# Varying an antibody Fv against an ABM domain protein

The target was an ABM domain-containing protein from Pseudomonadota, and the sequence used may be a single domain of it. The site was a largely helical surface with an adjoining loop.

Target sequence: MPAKSFIAQLRTRPEKRADLIALQCELKQLVFTHEPDVLVYELFQSDQDPDLFQVIATFRDEAAYEKHMQIDFHDRLVPGILACVAEDMQLDFYQSLS

Starting Fv: VH: QVQLQESGPGLVKPSETLSLTCTVSGFSVNRAKKHWVRQAPGKGLEWLGVIKSRAKTNYNTPFTSRLTISVDTSKNQFSLKLSSVTAADTAVYYCAREDIFYFDHWGQGTLVTVSS VL: EIVLTQSPDFQSVTPKEKVTITCRASQSVEVLLHWYQQKPDQSPKLLIKHASFLQSGIPSRFSGSGSGTDFTLTINSLEAEDAATYYCQQGENGRATFGQGTKLEIK

A model of the two together, with the target as the first chain:
């Protein structure tokens, strides 16, 4: 089964920037504690725009991705993350070539 | 193409069990959160419940004693059973797929009439 | 349980006018409020997700705003095809609720 990756782009409202960072960091910690089949999970902030972020993730396979999307702490944390954004989140999927 | 299609009997007698099936295509029924919603004639939309991965369910409070939602992975289907029906359960029943807390795809709906 | 109350229940409208429909939640739903259009004998169709983000393929005359408990759907320059019933919906963690609906008819 091929690895499944995504890049999610998030633009925060300035007053919600710290809240987004805190929620995404908590989500990352829970991912590493509970989801051994998540190979990469990182939050990046743009050097050019402090309110622009990317979440980059790689899952061992499609099943690992689906588990991540439905696990209880994802359901608990994602609503607060979505409340921080100034525009619709962009979520795009990729395959690893190396 | 993501598609959902309801099927089942259009007529159910009072006190019996209403049973409907939603056949899905374009995604595996083991994925996504999947919902049942109904609409009585001339009335608004009423959420019934959801089934998630590992067959976890959550039901709208008035229906917790009568409602069962289940998955059949071999047929790529999920189902609704509502026991002890009355005329108040006459409605169009929709299945729907959730994407991040909203319903992005709906079935066409099927009318179920509860009558003697 | 979260209750969503829409206003008005019914409105007779003239084409090209601006129409505003409101949805009030009994407790904060943050931005998790969505709008659907339902025409007679059809399934609901998603218009606006997460309070303000237009679904792909929906005309730009539709817009949404609000957060917390007070939300608004706006139709700028109404068209005849917009005659329908409109619903708000909240979706939090494994549950959902709909408003009672707002019916728009063309004068």
């Amino acid at each position: 089964m091929p690895a499944k990756s995504f890049i999610a782009q998030l633009r925060t409202r300035p007053e919600k920037r710290a809240d987004l960072i805190a929620l995404q960091c908590e989500l990352k910690q829970l991912v590493f504690t509970h989801e051994p089949d998540v190979l990469v999970y990182e939050l990046f902030q743009s050097d050019q725009d402090p309110d622009l972020f990317q979440v980059i993730a790689t899952f061992r396979d499609e099943a690992a991705y689906e588990k991540h999307m439905q696990i209880d702490f994802h359901d608990r944390l994602v609503p607060g993350i979505l409340a921080c954004v100034a525009e619709d989140m962009q979520l795009d999927f990729y395959q690893s070539l190396s | 193409q993501v598609q959902l299609q309801e099927s089942g009997p259009g007529l159910v007698k009072p006190s019996e069990t209403l049973s409907l099936t939603c056949t899905v295509s374009g995604f595996s029924v083991n994925r996504a959160k999947k919902h049942w919603v109904r609409q009585a004639p001339g009335k608004g939309l009423e959420w019934l419940g959801v089934i998630k991965s590992r067959a976890k369910t959550n039901y709208n409070t008035p229906f917790t004693s009568r409602l069962t939602i289940s998955v059949d992975t071999s047929k790529n289907q999920f189902s609704l059973k509502l026991s002890s029906v009355t005329a108040a359960d006459t409605a169009v029943y929709y299945c729907a797929r959730e994407d991040i807390f909203y319903f992005d795809h709906w079935g066409q709906g099927t009318l179920v009439t509860v009558s003697s | 349980e979260i209750v969503l109350t829409q206003s008005p229940d019914f409105q007779s409208v003239t084409p090209k006018e601006k129409v505003t429909i409101t949805c009030r939640a009994s407790q904060s739903v943050e931005v998790l409020l969505h709008w659907y259009q339902q025409k007679p004998d059809q399934s609901p169709k998603l218009l606006i997700k997460h309070a303000s983000f237009l679904q792909s393929g929906i005309p730009s005359r539709f817009s949404g705003s609000g957060s917390g408990t007070d939300f608004t759907l706006t139709i700028n320059s109404l068209e005849a095809e917009d005659a329908a019933t409109y619903y708000c919906q909240q979706g939090e963690n494994g549950r959902a609720t709909f408003g009672q609906g707002t019916k728009l008819e063309i004068k």

Every structure, and every verdict on binding, came from computation rather than measurement. Numbering runs sequentially along each chain, not by an antibody scheme. Binder residues are labelled heavy or light, and unlabelled residues belong to the target.

## Around target D75 and the neighbouring loop

The first replacement was heavy K33Y in CDR-H1, where the lysine formed a salt bridge with target D75. Carrying it, the modelled complex appeared far less stable than the starting design, which remained the current lead. The variant could not be placed reliably on the target, plausibly because tyrosine cannot supply the positive charge that paired with D75.

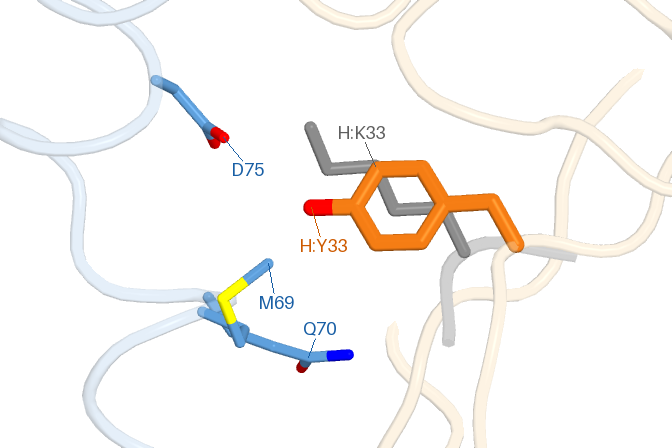
Heavy K33Y near target M69, Q70 and D75, with the old side chain gray, the new one orange and target residues blue. In every panel, a dashed line is a polar contact in that particular model; the text counts only contacts that most of the models share.

Light F53H changed a CDR-L2 ring that lay across the target loop from V85 to D88. Against the current lead, predicted binding was worse. Histidine kept E87 and D88 but lost V85 and A86, although heavy F101 gained V78 and light E30 hydrogen-bonded to the G80 backbone. A smaller, more polar ring probably covered this loop less well.

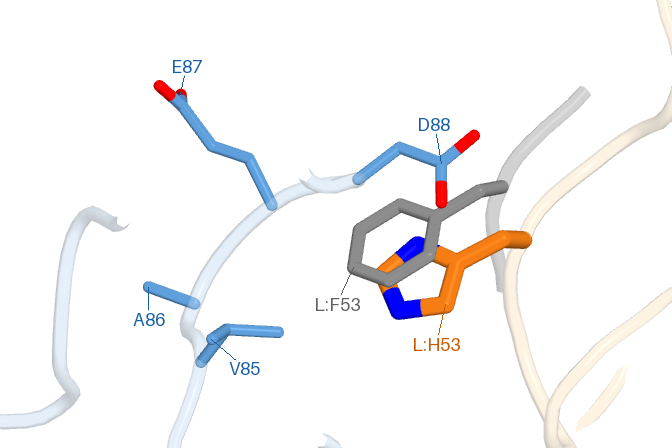
Light F53H beside target V85, A86, E87 and D88.

Light N93D altered a CDR-L3 asparagine that rested against target D75. The variant showed essentially unchanged predicted binding and was not kept. The aspartate made no lasting contact, suggesting that the original one contributed little.

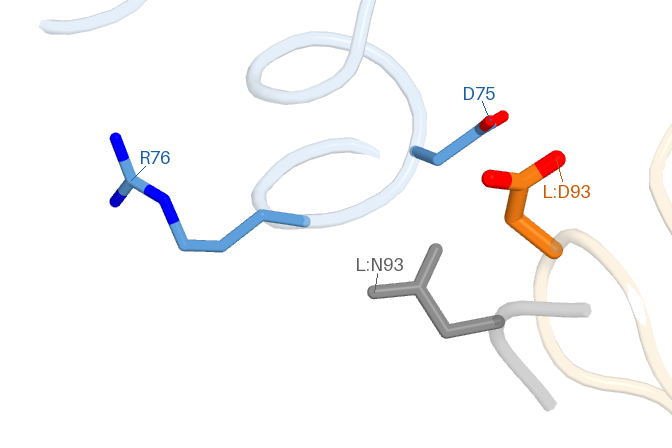
Light N93D near target D75 and R76.

Heavy K33T and heavy S53Y came together, replacing the lysine paired with D75 and a CDR-H2 serine hydrogen-bonded to target Q70. Relative to the current lead, predicted affinity fell sharply, and no dependable binding arrangement emerged. Losing the salt bridge was a plausible cause, but the tyrosine's effect could not be separated from it.

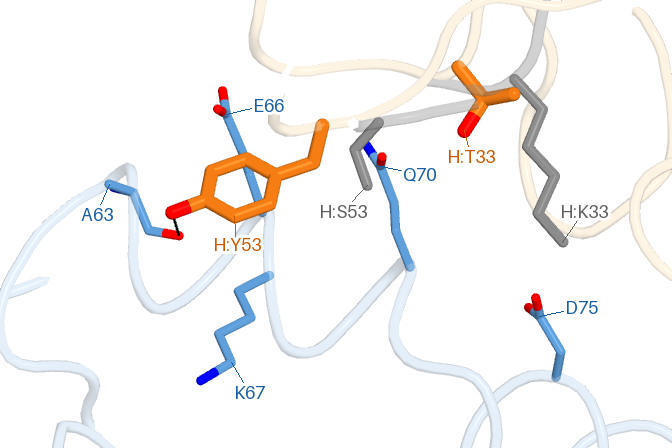
Heavy K33T and S53Y with target A63, E66, K67, Q70 and D75.

## The helices at target P79 and Q70

Heavy F101M changed a CDR-H3 ring that sat on target P79, while light F53P changed the ring covering the V85 to D88 loop. With both, the computed complex appeared much less stable than the current lead, and its geometry was uncertain. Each replacement removed aromatic surface, and proline may also have distorted CDR-L2, so neither could be blamed alone.

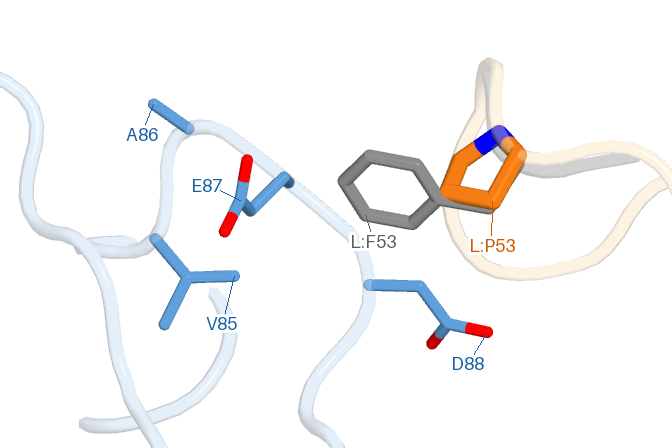
Light F53P, overlaid on the earlier design's pose, beside target V85 to D88.

Heavy F101K replaced the ring on P79 by itself. The prediction came out far worse than for the current lead, with no trustworthy placement of the Fv. A flexible, charged lysine was probably a poor partner for proline's nonpolar ring.

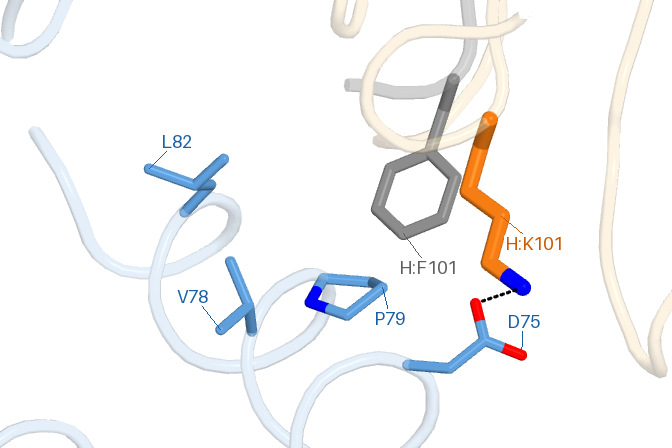
Heavy F101K near target D75, V78, P79 and L82.

Heavy K52S shortened a CDR-H2 lysine that only grazed target Q70. The variant showed poorer predicted binding. Serine still brushed Q70, but neighbouring heavy S53 lost its hydrogen bonds to that residue. The longer side chain may have helped position the loop despite making little contact itself.

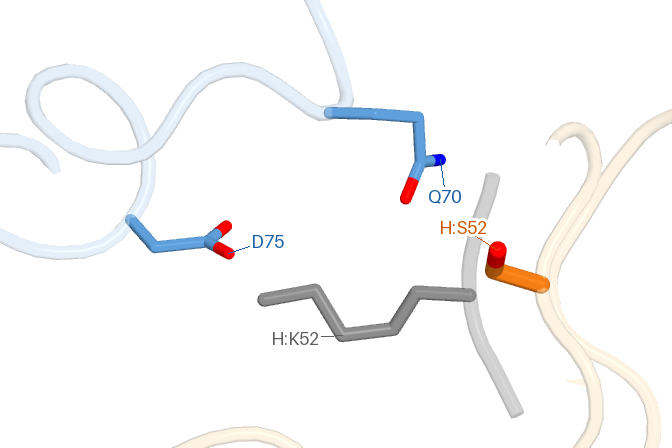
Heavy K52S with target Q70 and D75.

Next came light E30L in CDR-L1, where the glutamate lay at the fringe of target P79 and G80. Predicted affinity rose, and this variant became the current lead. Leucine settled against P79, and heavy F101 gained contact with V78. A nonpolar side chain likely suited this uncharged patch better than a carboxylate, which is costly to pull out of water.

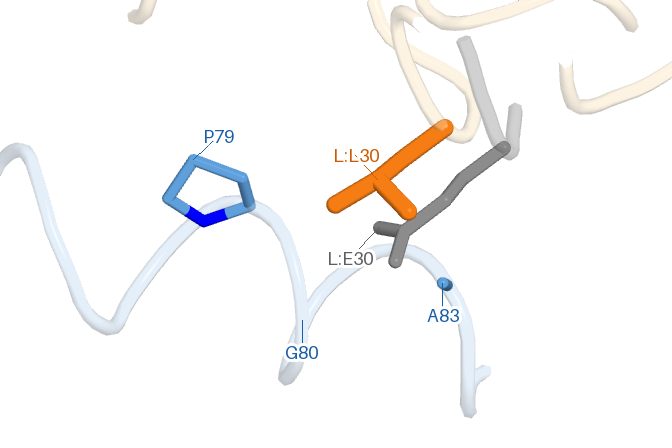
Light E30L beside target P79, G80 and A83.

## CDR-H1 and CDR-H2 along the helices

On that background, heavy K33N replaced the lysine that now leaned on Q70 as well as pairing with D75. The modelled complex appeared far less stable than the current lead and had no well-defined arrangement. Like tyrosine and threonine, asparagine is uncharged, which strengthened the inference that the salt bridge mattered.

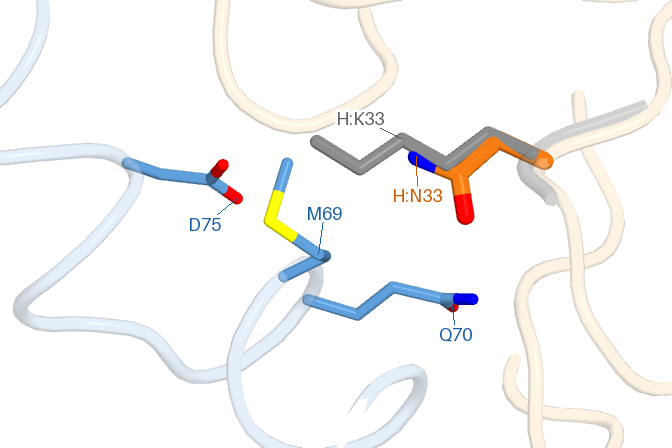
Heavy K33N, overlaid on the earlier design's pose, near target M69, Q70 and D75.

Heavy R31A was paired with heavy S53L. The arginine had touched target E62 and E66, forming a salt bridge with E62 in this lead, while the serine hydrogen-bonded to Q70. Computed binding was better, and both replacements joined light E30L in the current lead.

Alanine stayed against E66, and leucine lay along K67 and Q70 while keeping a backbone hydrogen bond to Q70. Heavy N30 gained a backbone hydrogen bond to Q70 and heavy K52 a salt bridge with D75, though heavy A32 lost its backbone bond to E66. Leucine may have benefited from the hydrocarbon stems of lysine and glutamine, but neither replacement was tested alone.

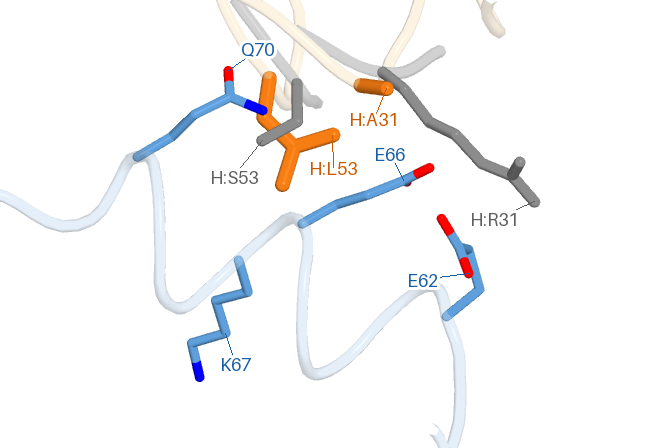
Heavy R31A and S53L with target E62, E66, K67 and Q70.

Heavy N30T changed the asparagine whose backbone now bonded to Q70. The variant showed about the same predicted binding, so the lead stood. Threonine kept that bond, as might be expected of a backbone contact, and added a hydrogen bond to E66 that brought no evident benefit.

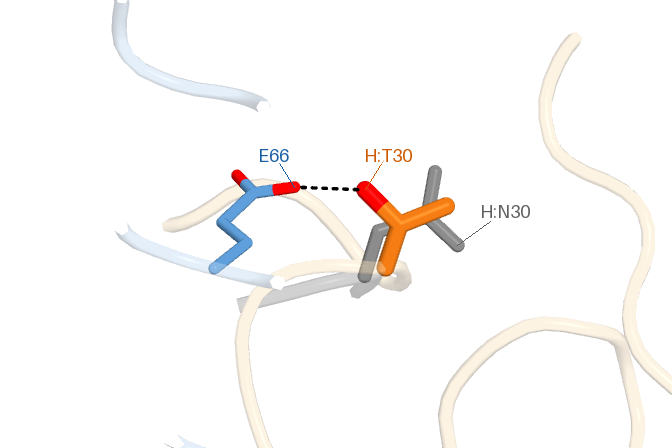
Heavy N30T beside target E66.

Heavy L53D and light K49N together replaced the leucine on K67 and Q70 and a framework lysine that formed a salt bridge with target D88. Predicted affinity dropped far below that of the current lead, and the Fv found no reliable position. Lost nonpolar packing, the lost charge pair, or both could have been responsible.

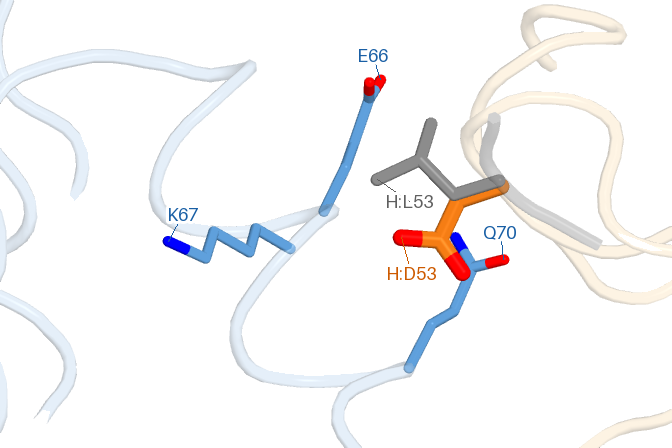
Heavy L53D, overlaid on the earlier design's pose, near target E66, K67 and Q70.

Heavy L53W put a larger side chain where leucine met K67 and Q70. Carrying it, the modelled complex appeared about as stable as the current lead, and leucine stayed. Tryptophan touched the same residues and kept the backbone bond to Q70, suggesting that there was room for bulk but little more to gain.

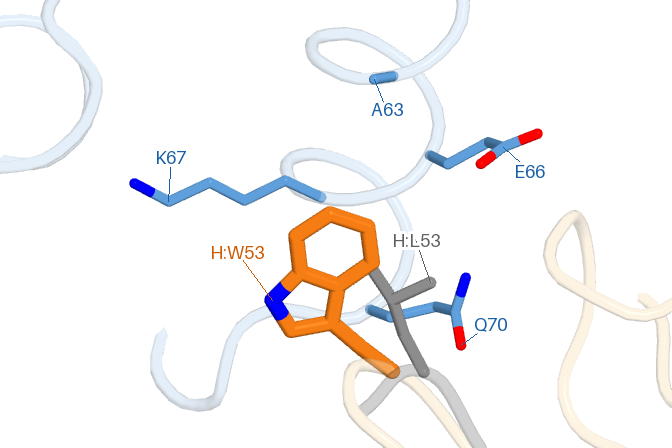
Heavy L53W with target A63, E66, K67 and Q70.

## CDR-H3 and the flanking loops

Heavy I100W enlarged a CDR-H3 isoleucine that scarcely reached target V78, L82 and M89. The prediction favoured the variant, which became the current lead. Tryptophan nestled against M69, H74, V78, M89 and the strand residue L91. Heavy K52 also gained a hydrogen bond to the Q70 backbone and a salt bridge with D72. The broad indole ring probably filled a mostly hydrophobic recess that isoleucine was too small to occupy.

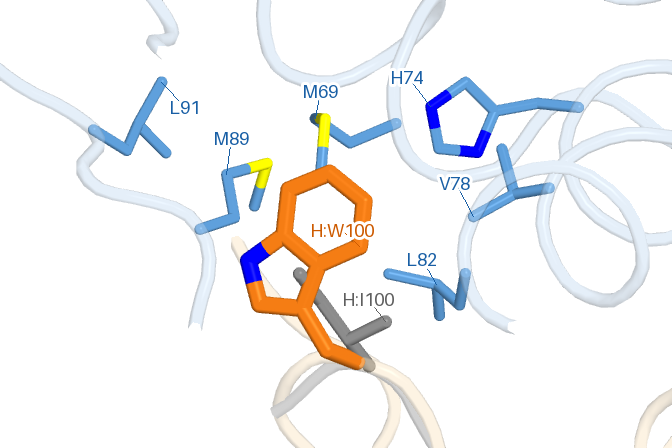
Heavy I100W among target M69, H74, V78, L82, M89 and L91.

Heavy K52Q neutralised the lysine that now paired with D72 and D75 and bonded to the Q70 backbone. The variant showed no clear change in predicted binding and was not adopted. Glutamine lost the salt bridges but kept the hydrogen bond. Given the earlier serine result, length and hydrogen bonding seemed to matter more here than charge.

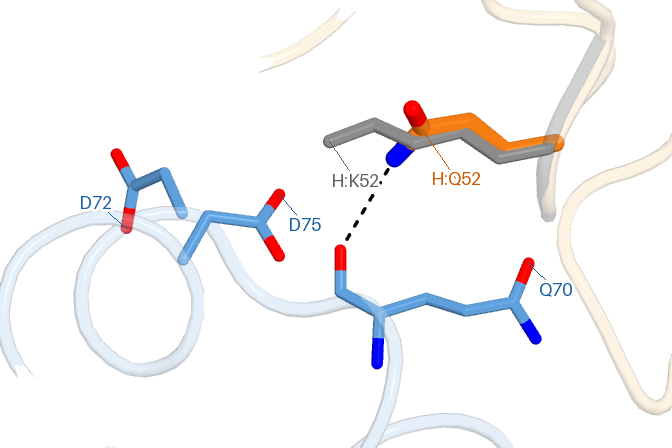
Heavy K52Q near target Q70, D72 and D75.

Light F53L exchanged the ring spanning V85 to D88 for a branched side chain. Relative to the current lead, predicted affinity was greatly lowered. Leucine held only E87 and D88, while heavy W100 lost L91 and light V31 lost L82. Since histidine had also lost V85 and A86, the loop appeared to need phenylalanine's combination of a flat shape and a nonpolar face.

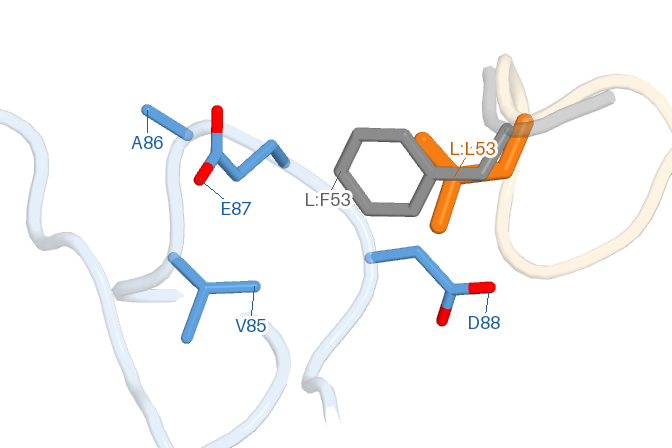
Light F53L beside target V85, A86, E87 and D88.

## The whole interface

The best design carried light E30L with heavy R31A, S53L and I100W. Its predicted binding was far better than that of the starting Fv, and its interface was modelled with confidence.

Final Fv: VH: QVQLQESGPGLVKPSETLSLTCTVSGFSVNAAKKHWVRQAPGKGLEWLGVIKLRAKTNYNTPFTSRLTISVDTSKNQFSLKLSSVTAADTAVYYCAREDWFYFDHWGQGTLVTVSS VL: EIVLTQSPDFQSVTPKEKVTITCRASQSVLVLLHWYQQKPDQSPKLLIKHASFLQSGIPSRFSGSGSGTDFTLTINSLEAEDAATYYCQQGENGRATFGQGTKLEIK

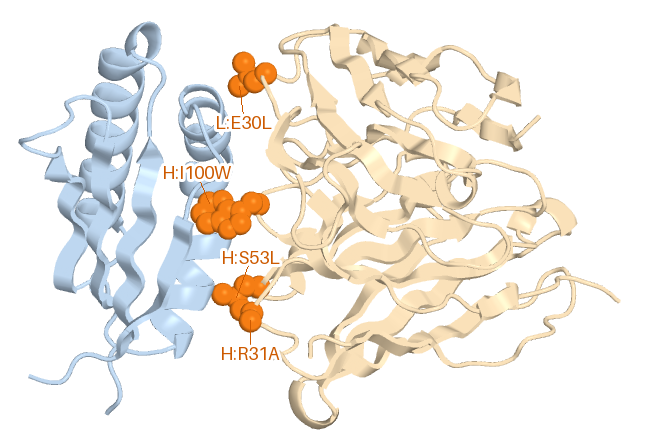
The final complex, with the target pale blue, the binder pale orange and side chains that differ from the start as orange spheres.

The predictions favoured nonpolar coverage of the target's hydrophobic surface: tryptophan at heavy 100 reaching M69, V78, M89 and L91, with phenylalanine at heavy 101 and leucine at light 30 against P79. They also favoured lysine at heavy 33 opposite D75, and phenylalanine at light 53 across the V85 to D88 loop. Near Q70, they preferred a long polar side chain at heavy 52 and a sizeable nonpolar one at heavy 53, the latter alongside alanine at heavy 31. Light K49 retained its salt bridge with D88, though its own contribution was never isolated.

Heavy 30 and light 93 tolerated the replacements tried. The changes to avoid, by these predictions, were removing the charge at heavy 33, putting lysine at heavy 101, shortening heavy 52 to serine, and giving up the phenyl ring at light 53.